Designing a nanobody against a cyanobacterial Dabb family protein

The site on this Dabb family protein from Cylindrospermum sp. FACHB-282 poses a problem of mixed chemistry. Its helical surface sets aromatic and aliphatic side chains among glutamates and glutamines, beside a glycine-rich strand. A binder has to cover the nonpolar parts without stranding polar groups away from water. All structures and binding outcomes here come from computation, and none has been measured.

Target sequence: MPQVQHVVLLSFKEEVTTEQITYLFGLLAELQQLIPGITHFSGGPNSSPEGLNQGYTHGFLMTFVSVEARDVYLPHPEHERVKAELNPCIEAVLVFDFDFKS

Starting nanobody: QVQLQESGGGLVQAGGSLRLSCAASGRIPIIAFMGWYRQAPGKERELVATIGLFGKTYYADSVRGRFTIARDNAKNTVYLQMNSLNPEDTAVYYCNARGIDERYFDLEHYWGQGTQVTVSS

Co-folded model of the target and the binder:
């Protein structure tokens, strides 16, 4: 059964502080303990020196044990609670999912 | 590096109230969440309430409407107002803080040593 990598790139509205961004990533990281099927979470500010980030300043990677686990995650109430705090802070978001085998 | 100190526990009659507090000290990261867990004898530790840095709260169903969590970010302190206590609320209450690193976004948990709350009938 294939696993899923869920890649998310973000930029934030001008008024959003580093403290707020760090808090929001805390909410995202906590989802590993609240929603079944998340096997990995990592994220951070862009550290690439290449200048190819197209305005996205931050990103995270979330790994799901299966396609079903990712599909359960998307409408999950705990995920929706995080989105309610996150979405008002976002300028732009890019989401890119792909399957993989370990 | 982060030390959590609870206070305010004790013995109270059913129907009474207690206010717990917990202060963080030491080298303090951004504390994304503060909260309270409890553990009664022979039971697993369970979530009671949490509060985020910007005031968003979450409560276990068993305490909703009776307990109120609040946070003073300037003092790195969390409070739990416990009203309408009953014997089933008897437990050791543990303060929890969840700090997050600004560079690596690693979430770490810090725990207090616990404070006993005993509710007599």
């Amino acid at each position: 059964m294939p696993q899923v990598q869920h890649v998310v790139l973000l930029s934030f509205k001008e008024e959003v502080t580093t403290e707020q961004i760090t808090y929001l990533f805390g909410l995202l990281a906590e989802l590993q303990q609240l929603i079944p099927g998340i096997t990995h979470f990592s994220g951070g500010p862009n550290s690439s020196p290449e200048g190819l980030n197209q305005g996205y300043t931050h990103g995270f990677l979330m790994t799901f044990v299966s396609v079903e686990a990712r599909d359960v995650y998307l409408p999950h109430p705990e995920h929706e609670r995080v989105k309610a705090e996150l979405n008002p802070c976002i300028e732009a978001v890019l989401v890119f999912d792909f399957d993989f085998k370990s | 590096q982060v030390q959590l100190q609870e206070s305010g526990g004790g013995l109270v009659q059913a129907g009474g109230s207690l206010r717990l507090s917990c202060a963080a000290s030491g080298r303090i990261p951004i504390i994304a969440f503060m909260g309270w867990y409890r553990q009664a004898p022979g039971k697993e530790r369970e979530l009671v309430a949490t509060i985020g840095l910007f005031g968003k709260t979450y409560y276990a169903d068993s305490v909703r409407g009776r307990f109120t969590i609040a946070r003073d970010n300037a003092k790195n302190t969390v409070y739990l107002q416990m009203n309408s206590l009953n014997p089933e609320d008897t437990a050791v209450y543990y303060c929890n803080a969840r700090g997050i690193d600004e560079r690596y976004f690693d979430l770490e948990h810090y725990w207090g040593q616990g404070t006993q709350v005993t509710v007599s009938s």

Numbering runs sequentially along each chain and follows no antibody scheme. Every mutation is in the binder, and each round is compared with the baseline, the best design up to that point.

Round 1. Glutamine in place of Phe105, in CDR3, is predicted to be very harmful. The phenylalanine lies against the target's Thr22, Phe25, Gly43, Gly44, Pro45 and His58, spanning helix and strand. With glutamine, no reliable complex emerges. A flexible amide is probably a poor substitute for a flat, nonpolar ring on this patch.

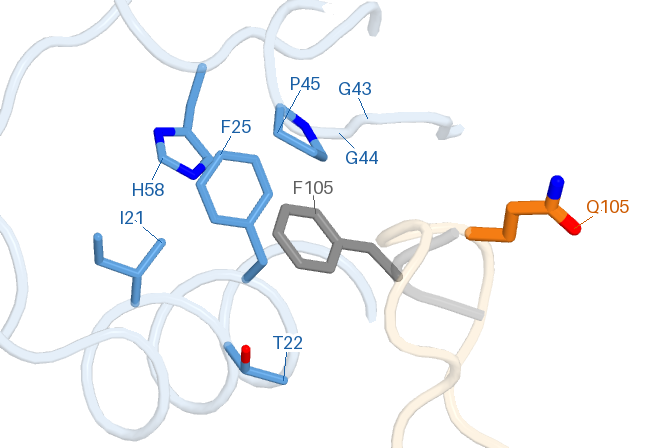
Glutamine (orange) in place of Phe105 (gray), overlaid on the earlier pose, with target residues including Thr22, Phe25 and Pro45 in blue. In every panel, a dashed line is a polar contact in that particular model; only those that persist from model to model count as bonds in the text.

Round 2. Proline in place of Ile30, proline in place of Asp101 and lysine in place of Arg103 are together predicted to do great harm. Ile30 rests on the target's Glu19 and Thr22, while Asp101 grazes Thr22 and Arg103 grazes Gly44 and Pro45. The variant has no dependable pose. Prolines restrict the backbone and may distort CDR1 or CDR3, but no single mutation can be blamed.

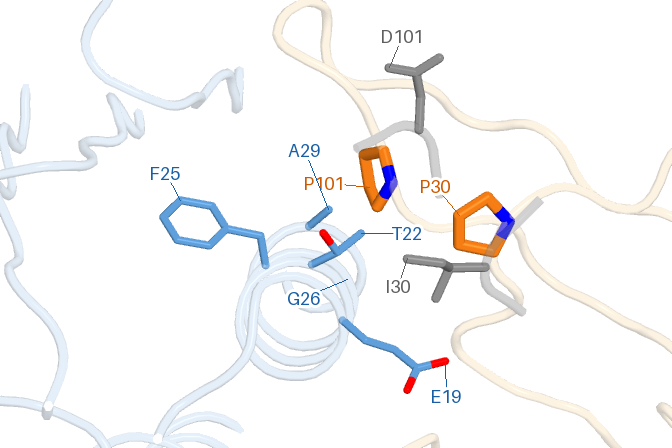
Prolines in place of Ile30 and Asp101, overlaid on the earlier pose near the target's Glu19 and Thr22.

Round 3. With serine in place of Tyr58 and tryptophan in place of Phe105, the prediction is strongly harmful. The binder's Tyr58 leans on the target's Arg81, and Phe105 covers the patch around Phe25; the variant cannot be placed with confidence. Tryptophan may fit that patch badly despite being aromatic, though losing the tyrosine could also matter.

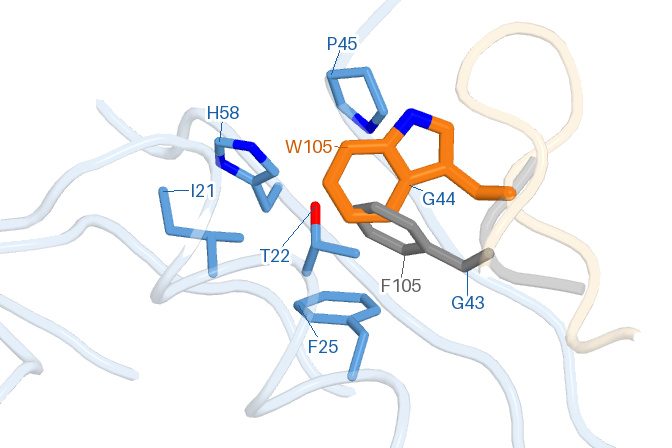
Tryptophan in place of Phe105, beside the target's Phe25, Pro45 and His58.

Round 4. Arginine in place of Ile30, valine in place of Ala32 and lysine in place of Gly52 are predicted to be harmless as a set, without being helpful. Arg30 keeps the old contacts and forms a salt bridge with the target's Glu19. Val32 settles against target Tyr23, and Lys52 reaches Tyr23 and Leu27 while pairing with Glu85. Phe105, however, loses target Thr22. Exposed salt bridges often barely repay the cost of shedding water, which may apply here. The baseline stays.

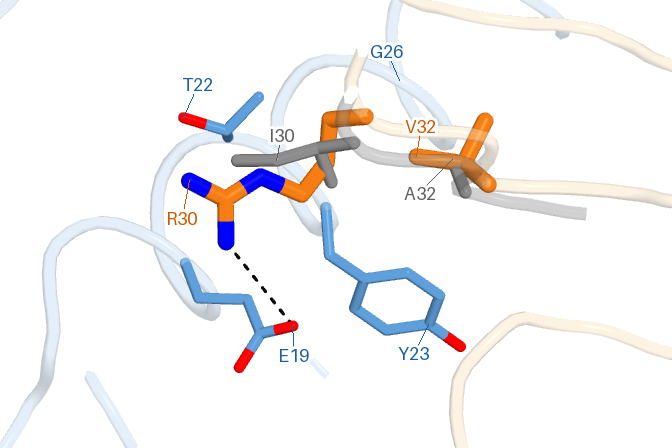
Arginine in place of Ile30 and valine in place of Ala32, with the target's Glu19, Thr22 and Tyr23.

Round 5. Serine in place of Arg103 is predicted to be severely harmful. The arginine only brushes the target's Gly44 and Pro45, yet no trustworthy pose survives its replacement. The contacts do not explain this; a role in shaping CDR3 is one possibility.

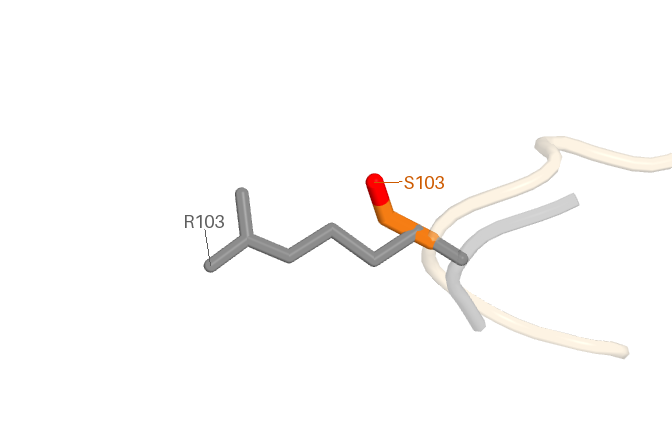
Serine in place of Arg103, with no target residue near enough to draw.

Round 6. Glutamate in place of Tyr104 and valine in place of Phe105 are predicted to be highly harmful together. Tyr104 just skims the target's Gly43, whereas Phe105 makes broad contact, and the variant yields no convincing complex. Valine could cover little of the ring's footprint, and the added charge may also be unwelcome.

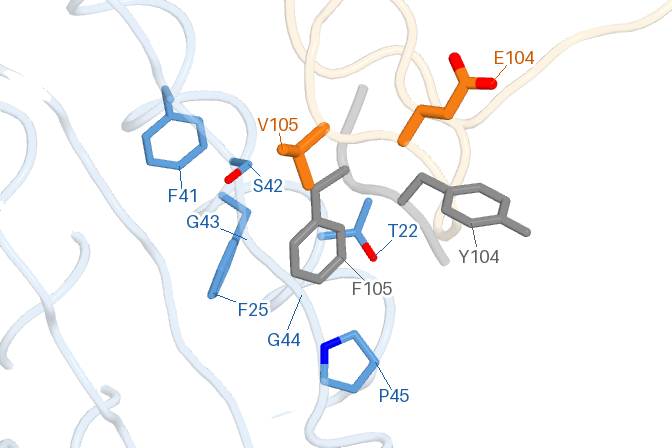
Glutamate in place of Tyr104 and valine in place of Phe105, near the target's Phe25, Gly43 and Gly44.

Round 7. Leucine in place of Ile30, arginine in place of Phe33 and valine in place of Ile100 are jointly predicted to be helpful. Leu30 adds the target's Tyr23 to Glu19 and Thr22. Arg33 keeps target Leu27 but gives up Gly26, while Val100 keeps Thr22 and trades Phe25 for Gly26. The binder's Ala32 also closes on Tyr23, and its Phe54 on Glu19. A snugger fit along the helix is a plausible cause. All three mutations enter the baseline.

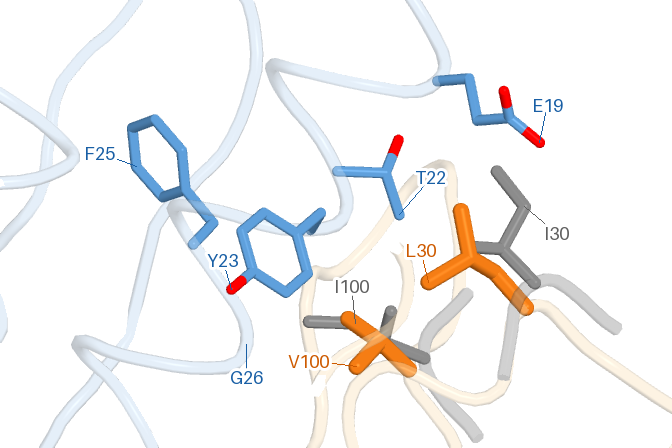
Leucine in place of Ile30 and valine in place of Ile100, along the target's Glu19, Thr22, Tyr23 and Gly26.

Round 8. Phenylalanine in place of Gly52, with leucine in place of Phe54, is predicted to be harmful. Phe52 packs against the target's Tyr23 and Leu27, where glycine made little contact. Leu54 retains Tyr23 but lets go of Glu19 and Gln20. Lost coverage at that end of the helix may outweigh the new packing.

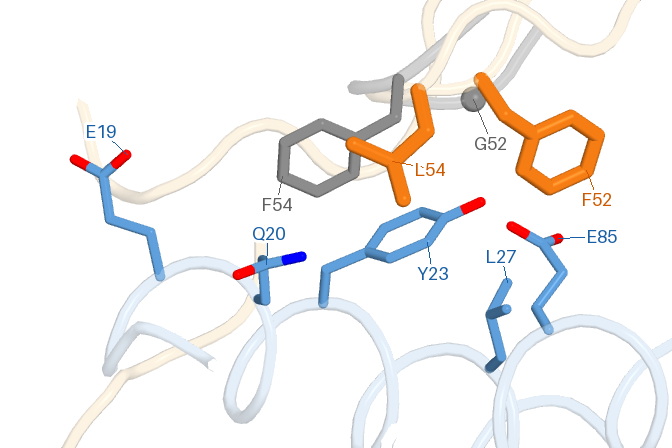
Phenylalanine in place of Gly52 and leucine in place of Phe54, with the target's Glu19, Gln20, Tyr23 and Leu27.

Round 9. Threonine in place of Leu53 and asparagine in place of Leu107 give a very harmful prediction. Leu53 sits on the target's Glu19 and Tyr23, and Leu107 on Ala29 and Glu30. With both made polar, the pose becomes unreliable. This suggests that at least one is needed as nonpolar cover, even beside a glutamate, whose side chain has a hydrocarbon stem.

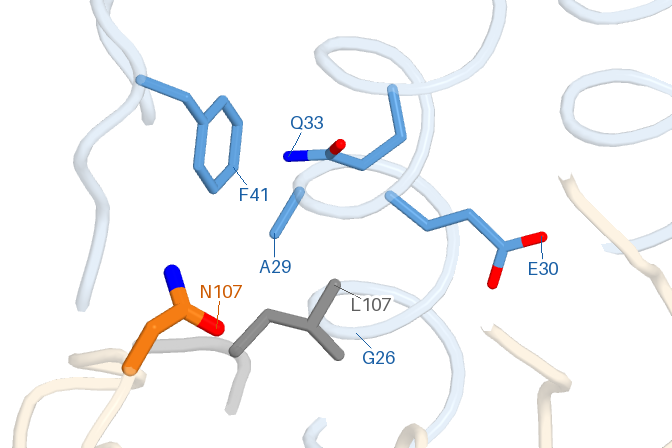
Asparagine in place of Leu107, facing the target's Ala29, Glu30 and Gln33.

Round 10. Asparagine in place of Gly52, aspartate in place of Leu53 and isoleucine in place of Phe105 are predicted to be severely harmful in combination. No credible pose remains. Gly52 has little contact to lose, but aspartate would put a negative charge where Leu53 meets the target's Glu19, and isoleucine lacks the flat face that Phe105 offers target Phe25. Either could contribute.

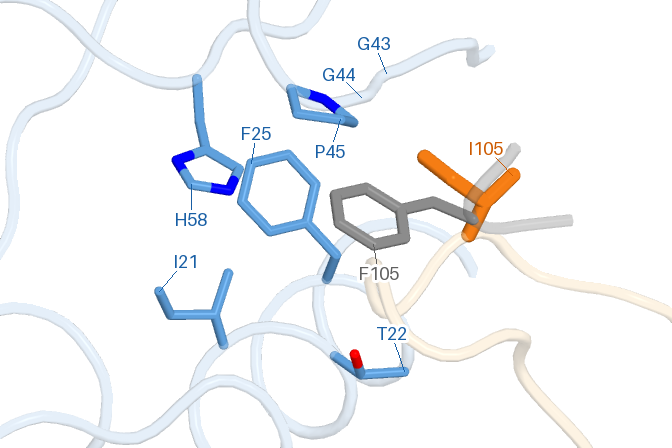
Isoleucine in place of Phe105, overlaid on the earlier pose by the target's Phe25, Pro45 and His58.

Round 11. Phenylalanine in place of Tyr104 is predicted to be harmless, leaving binding about the same. Both rings only skim the target's Gly43, so the hydroxyl appears dispensable. The baseline keeps its tyrosine.

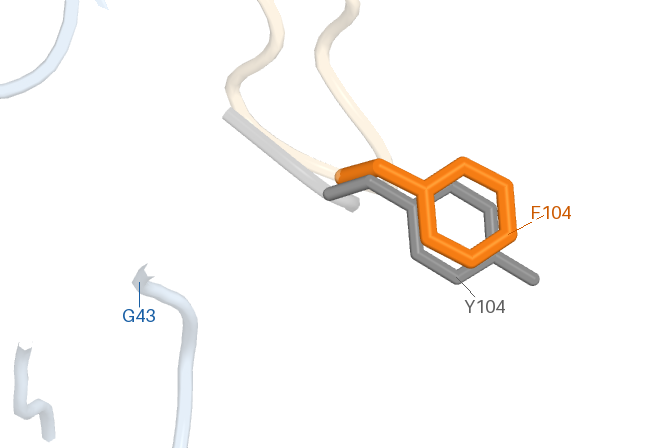
Phenylalanine in place of Tyr104, next to the target's Gly43.

Round 12. Phenylalanine in place of Ala32 and tyrosine in place of Phe54 are predicted to be helpful as a pair. Where alanine meets only the target's Tyr23, Phe32 extends over Gly26, Leu27 and Glu30 as well; a helical glycine leaves room for a ring to lie close. Tyr54 keeps target Gln20 and Tyr23 and now hydrogen-bonds to Glu19. The binder's Leu107 slips off Glu30. Either mutation could supply the gain, and both are carried forward.

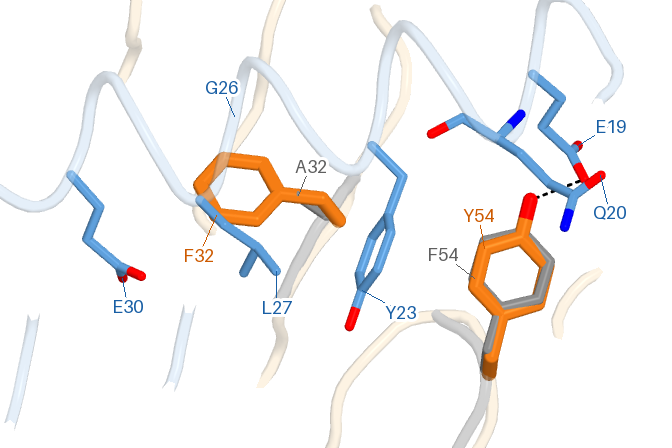
Phenylalanine in place of Ala32 and tyrosine in place of Phe54, with the target's Glu19, Tyr23, Gly26 and Leu27.

Round 13. Leucine in place of Gly52 is predicted to be helpful. Glycine has no consistent target contact in this baseline, and leucine only lightly touches the target's Tyr23, Leu27 and Glu85. Meanwhile the binder's Lys56 loses its packing on Glu85, and its Arg98 on Glu30. These contacts hardly explain the gain, though leucine may fill a gap or steady CDR2. It joins the baseline.

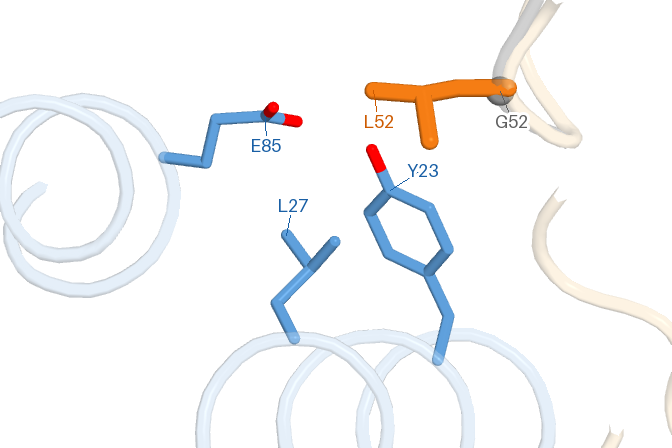
Leucine in place of Gly52, near the target's Tyr23, Leu27 and Glu85.

Round 14. Phenylalanine in place of Tyr54, phenylalanine in place of Leu107 and threonine in place of His109 add up to a harmful prediction. Hydrogen bonds from Tyr54 to the target's Glu19 and from His109 to its Gln33 both disappear. Phe107 adds Gln33 to Ala29 and Glu30, and the binder's Arg98 gains packing on Glu30 and a hydrogen bond to Gln33, apparently without making up the loss.

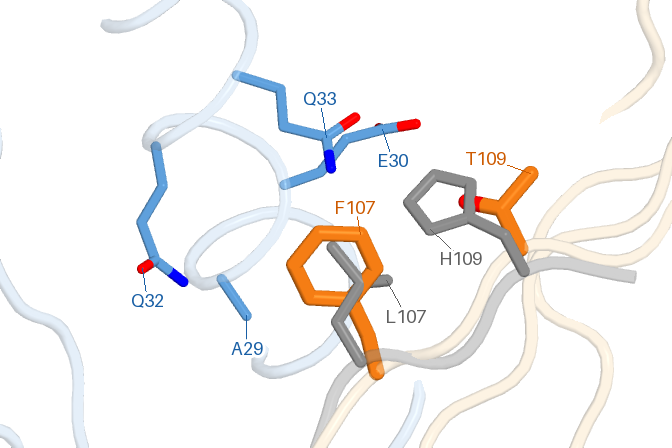
Phenylalanine in place of Leu107 and threonine in place of His109, with the target's Ala29, Glu30 and Gln33.

Round 15. Valine in place of Leu30, isoleucine in place of Tyr54 and alanine in place of Val100 are predicted to be very harmful. Val30 no longer reaches the target's Tyr23. Ile54 holds only Tyr23, losing Gln20 and the bond to Glu19, and Ala100 scarcely meets Thr22 and Gly26. Three smaller side chains probably leave the helix too loosely covered.

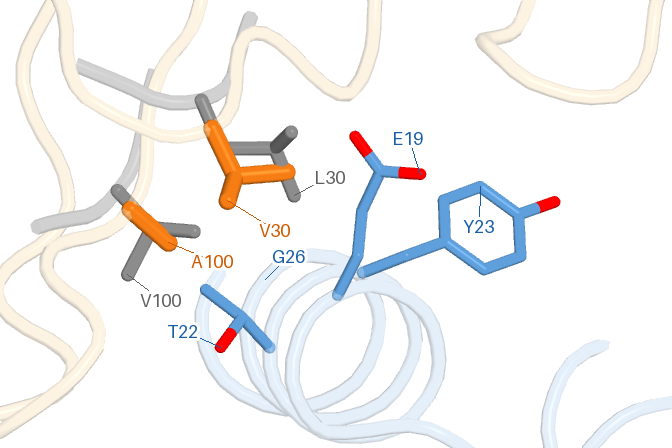
Valine in place of Leu30 and alanine in place of Val100, by the target's Thr22, Tyr23 and Gly26.

Round 16. Glycine in place of Phe105 and isoleucine in place of Leu107 are predicted to be harmful. Ile107 preserves the contacts with the target's Ala29 and Glu30. Gly105 gives up all the ring's packing but makes a backbone-to-backbone hydrogen bond with target Gly43. That bond, or the improved baseline, may explain why a pose survives here when earlier variants at 105 have none.

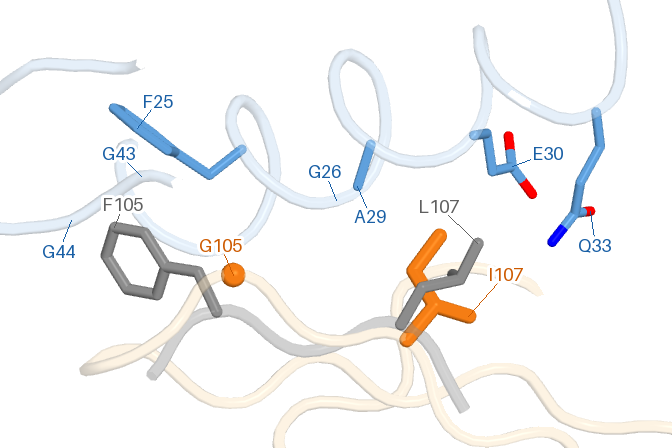
Glycine in place of Phe105 and isoleucine in place of Leu107, with the target's Phe25, Ala29 and Gly43.

Round 17. Aspartate in place of Tyr58 and tyrosine in place of Glu108 are predicted to be harmless, with no real gain. Neither binder position has a lasting target contact before or after, which likely explains the tolerance, although Phe105 loses the target's Pro45. Neither mutation is kept.

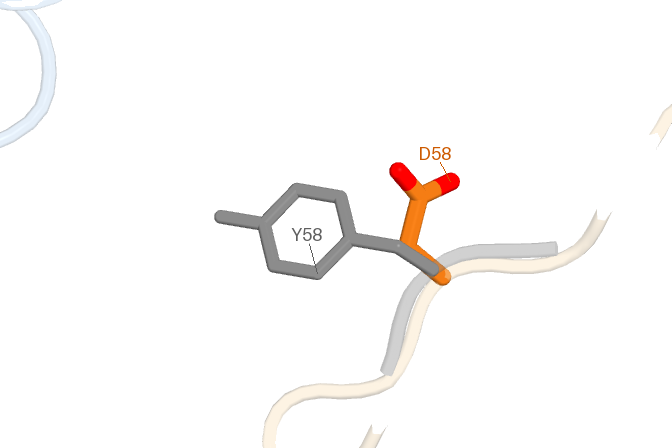
Aspartate in place of Tyr58, with no target residue within drawing range.

Round 18. Leucine in place of Phe32 and phenylalanine in place of Tyr54 are predicted to do harm. Leu32 meets the same target residues as the ring, but Phe54 cannot hydrogen-bond to the target's Glu19, and the binder's Leu30 loses Tyr23. New contacts from the binder's Arg98 to Glu30 and Gln33 seem not to compensate. As in round 14, removing the hydroxyl accompanies a decline, though neither round isolates it.

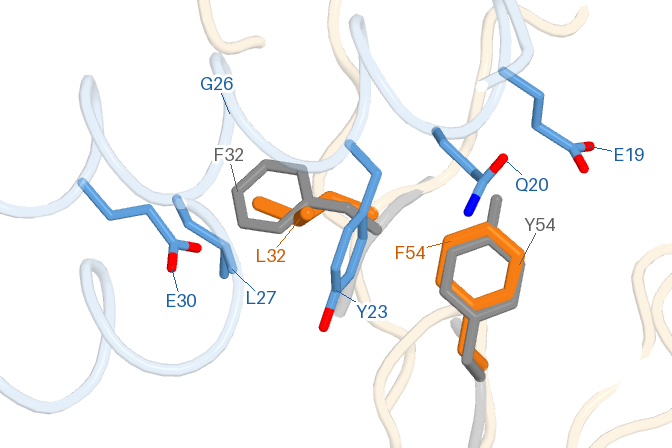
Leucine in place of Phe32 and phenylalanine in place of Tyr54, with the target's Glu19, Tyr23 and Leu27.

The best design overall comes from round 13 and carries Leu30, Phe32, Arg33, Leu52, Tyr54 and Val100. It is predicted to bind far better than the start, with a confidently modelled interface.

Final nanobody: QVQLQESGGGLVQAGGSLRLSCAASGRIPLIFRMGWYRQAPGKERELVATILLYGKTYYADSVRGRFTIARDNAKNTVYLQMNSLNPEDTAVYYCNARGVDERYFDLEHYWGQGTQVTVSS

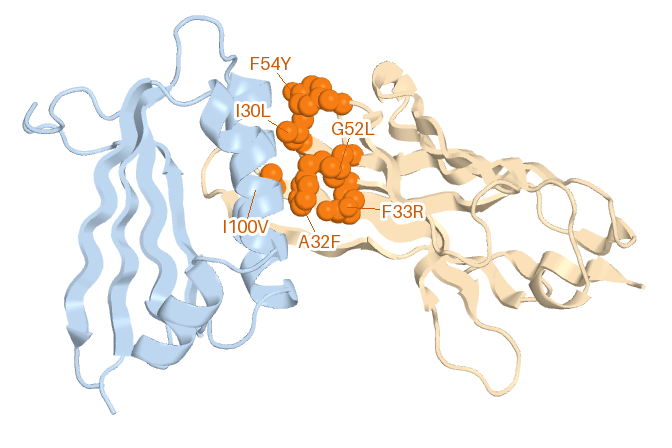
The whole final complex, with the target pale blue, the binder pale orange and side chains that differ from the start as orange spheres.

For this target, the predictions favor close nonpolar coverage of the helix from Glu19 to Glu30. The binder supplies it with leucines at 30, 53 and 107, valine at 100 and phenylalanine at 32, while Phe105 spans the target's Phe25 and the neighboring strand. Leucine is preferred to glycine at binder position 52, and arginine to serine at 103, although both make little contact.

The favored design adds polar partners around this packing: Tyr54 hydrogen-bonds to the target's Glu19, His109 to Gln33, and Arg33 and Arg98 form salt bridges with Glu30. Most of these preferences rest on grouped mutations or modelled contacts, so individual contributions are uncertain. The predictions argue against replacing Phe105, making Leu53 and Leu107 polar, shrinking the helix-facing side chains together, or adding prolines at 30 and 101, and they show that extra salt bridges need not bring a gain.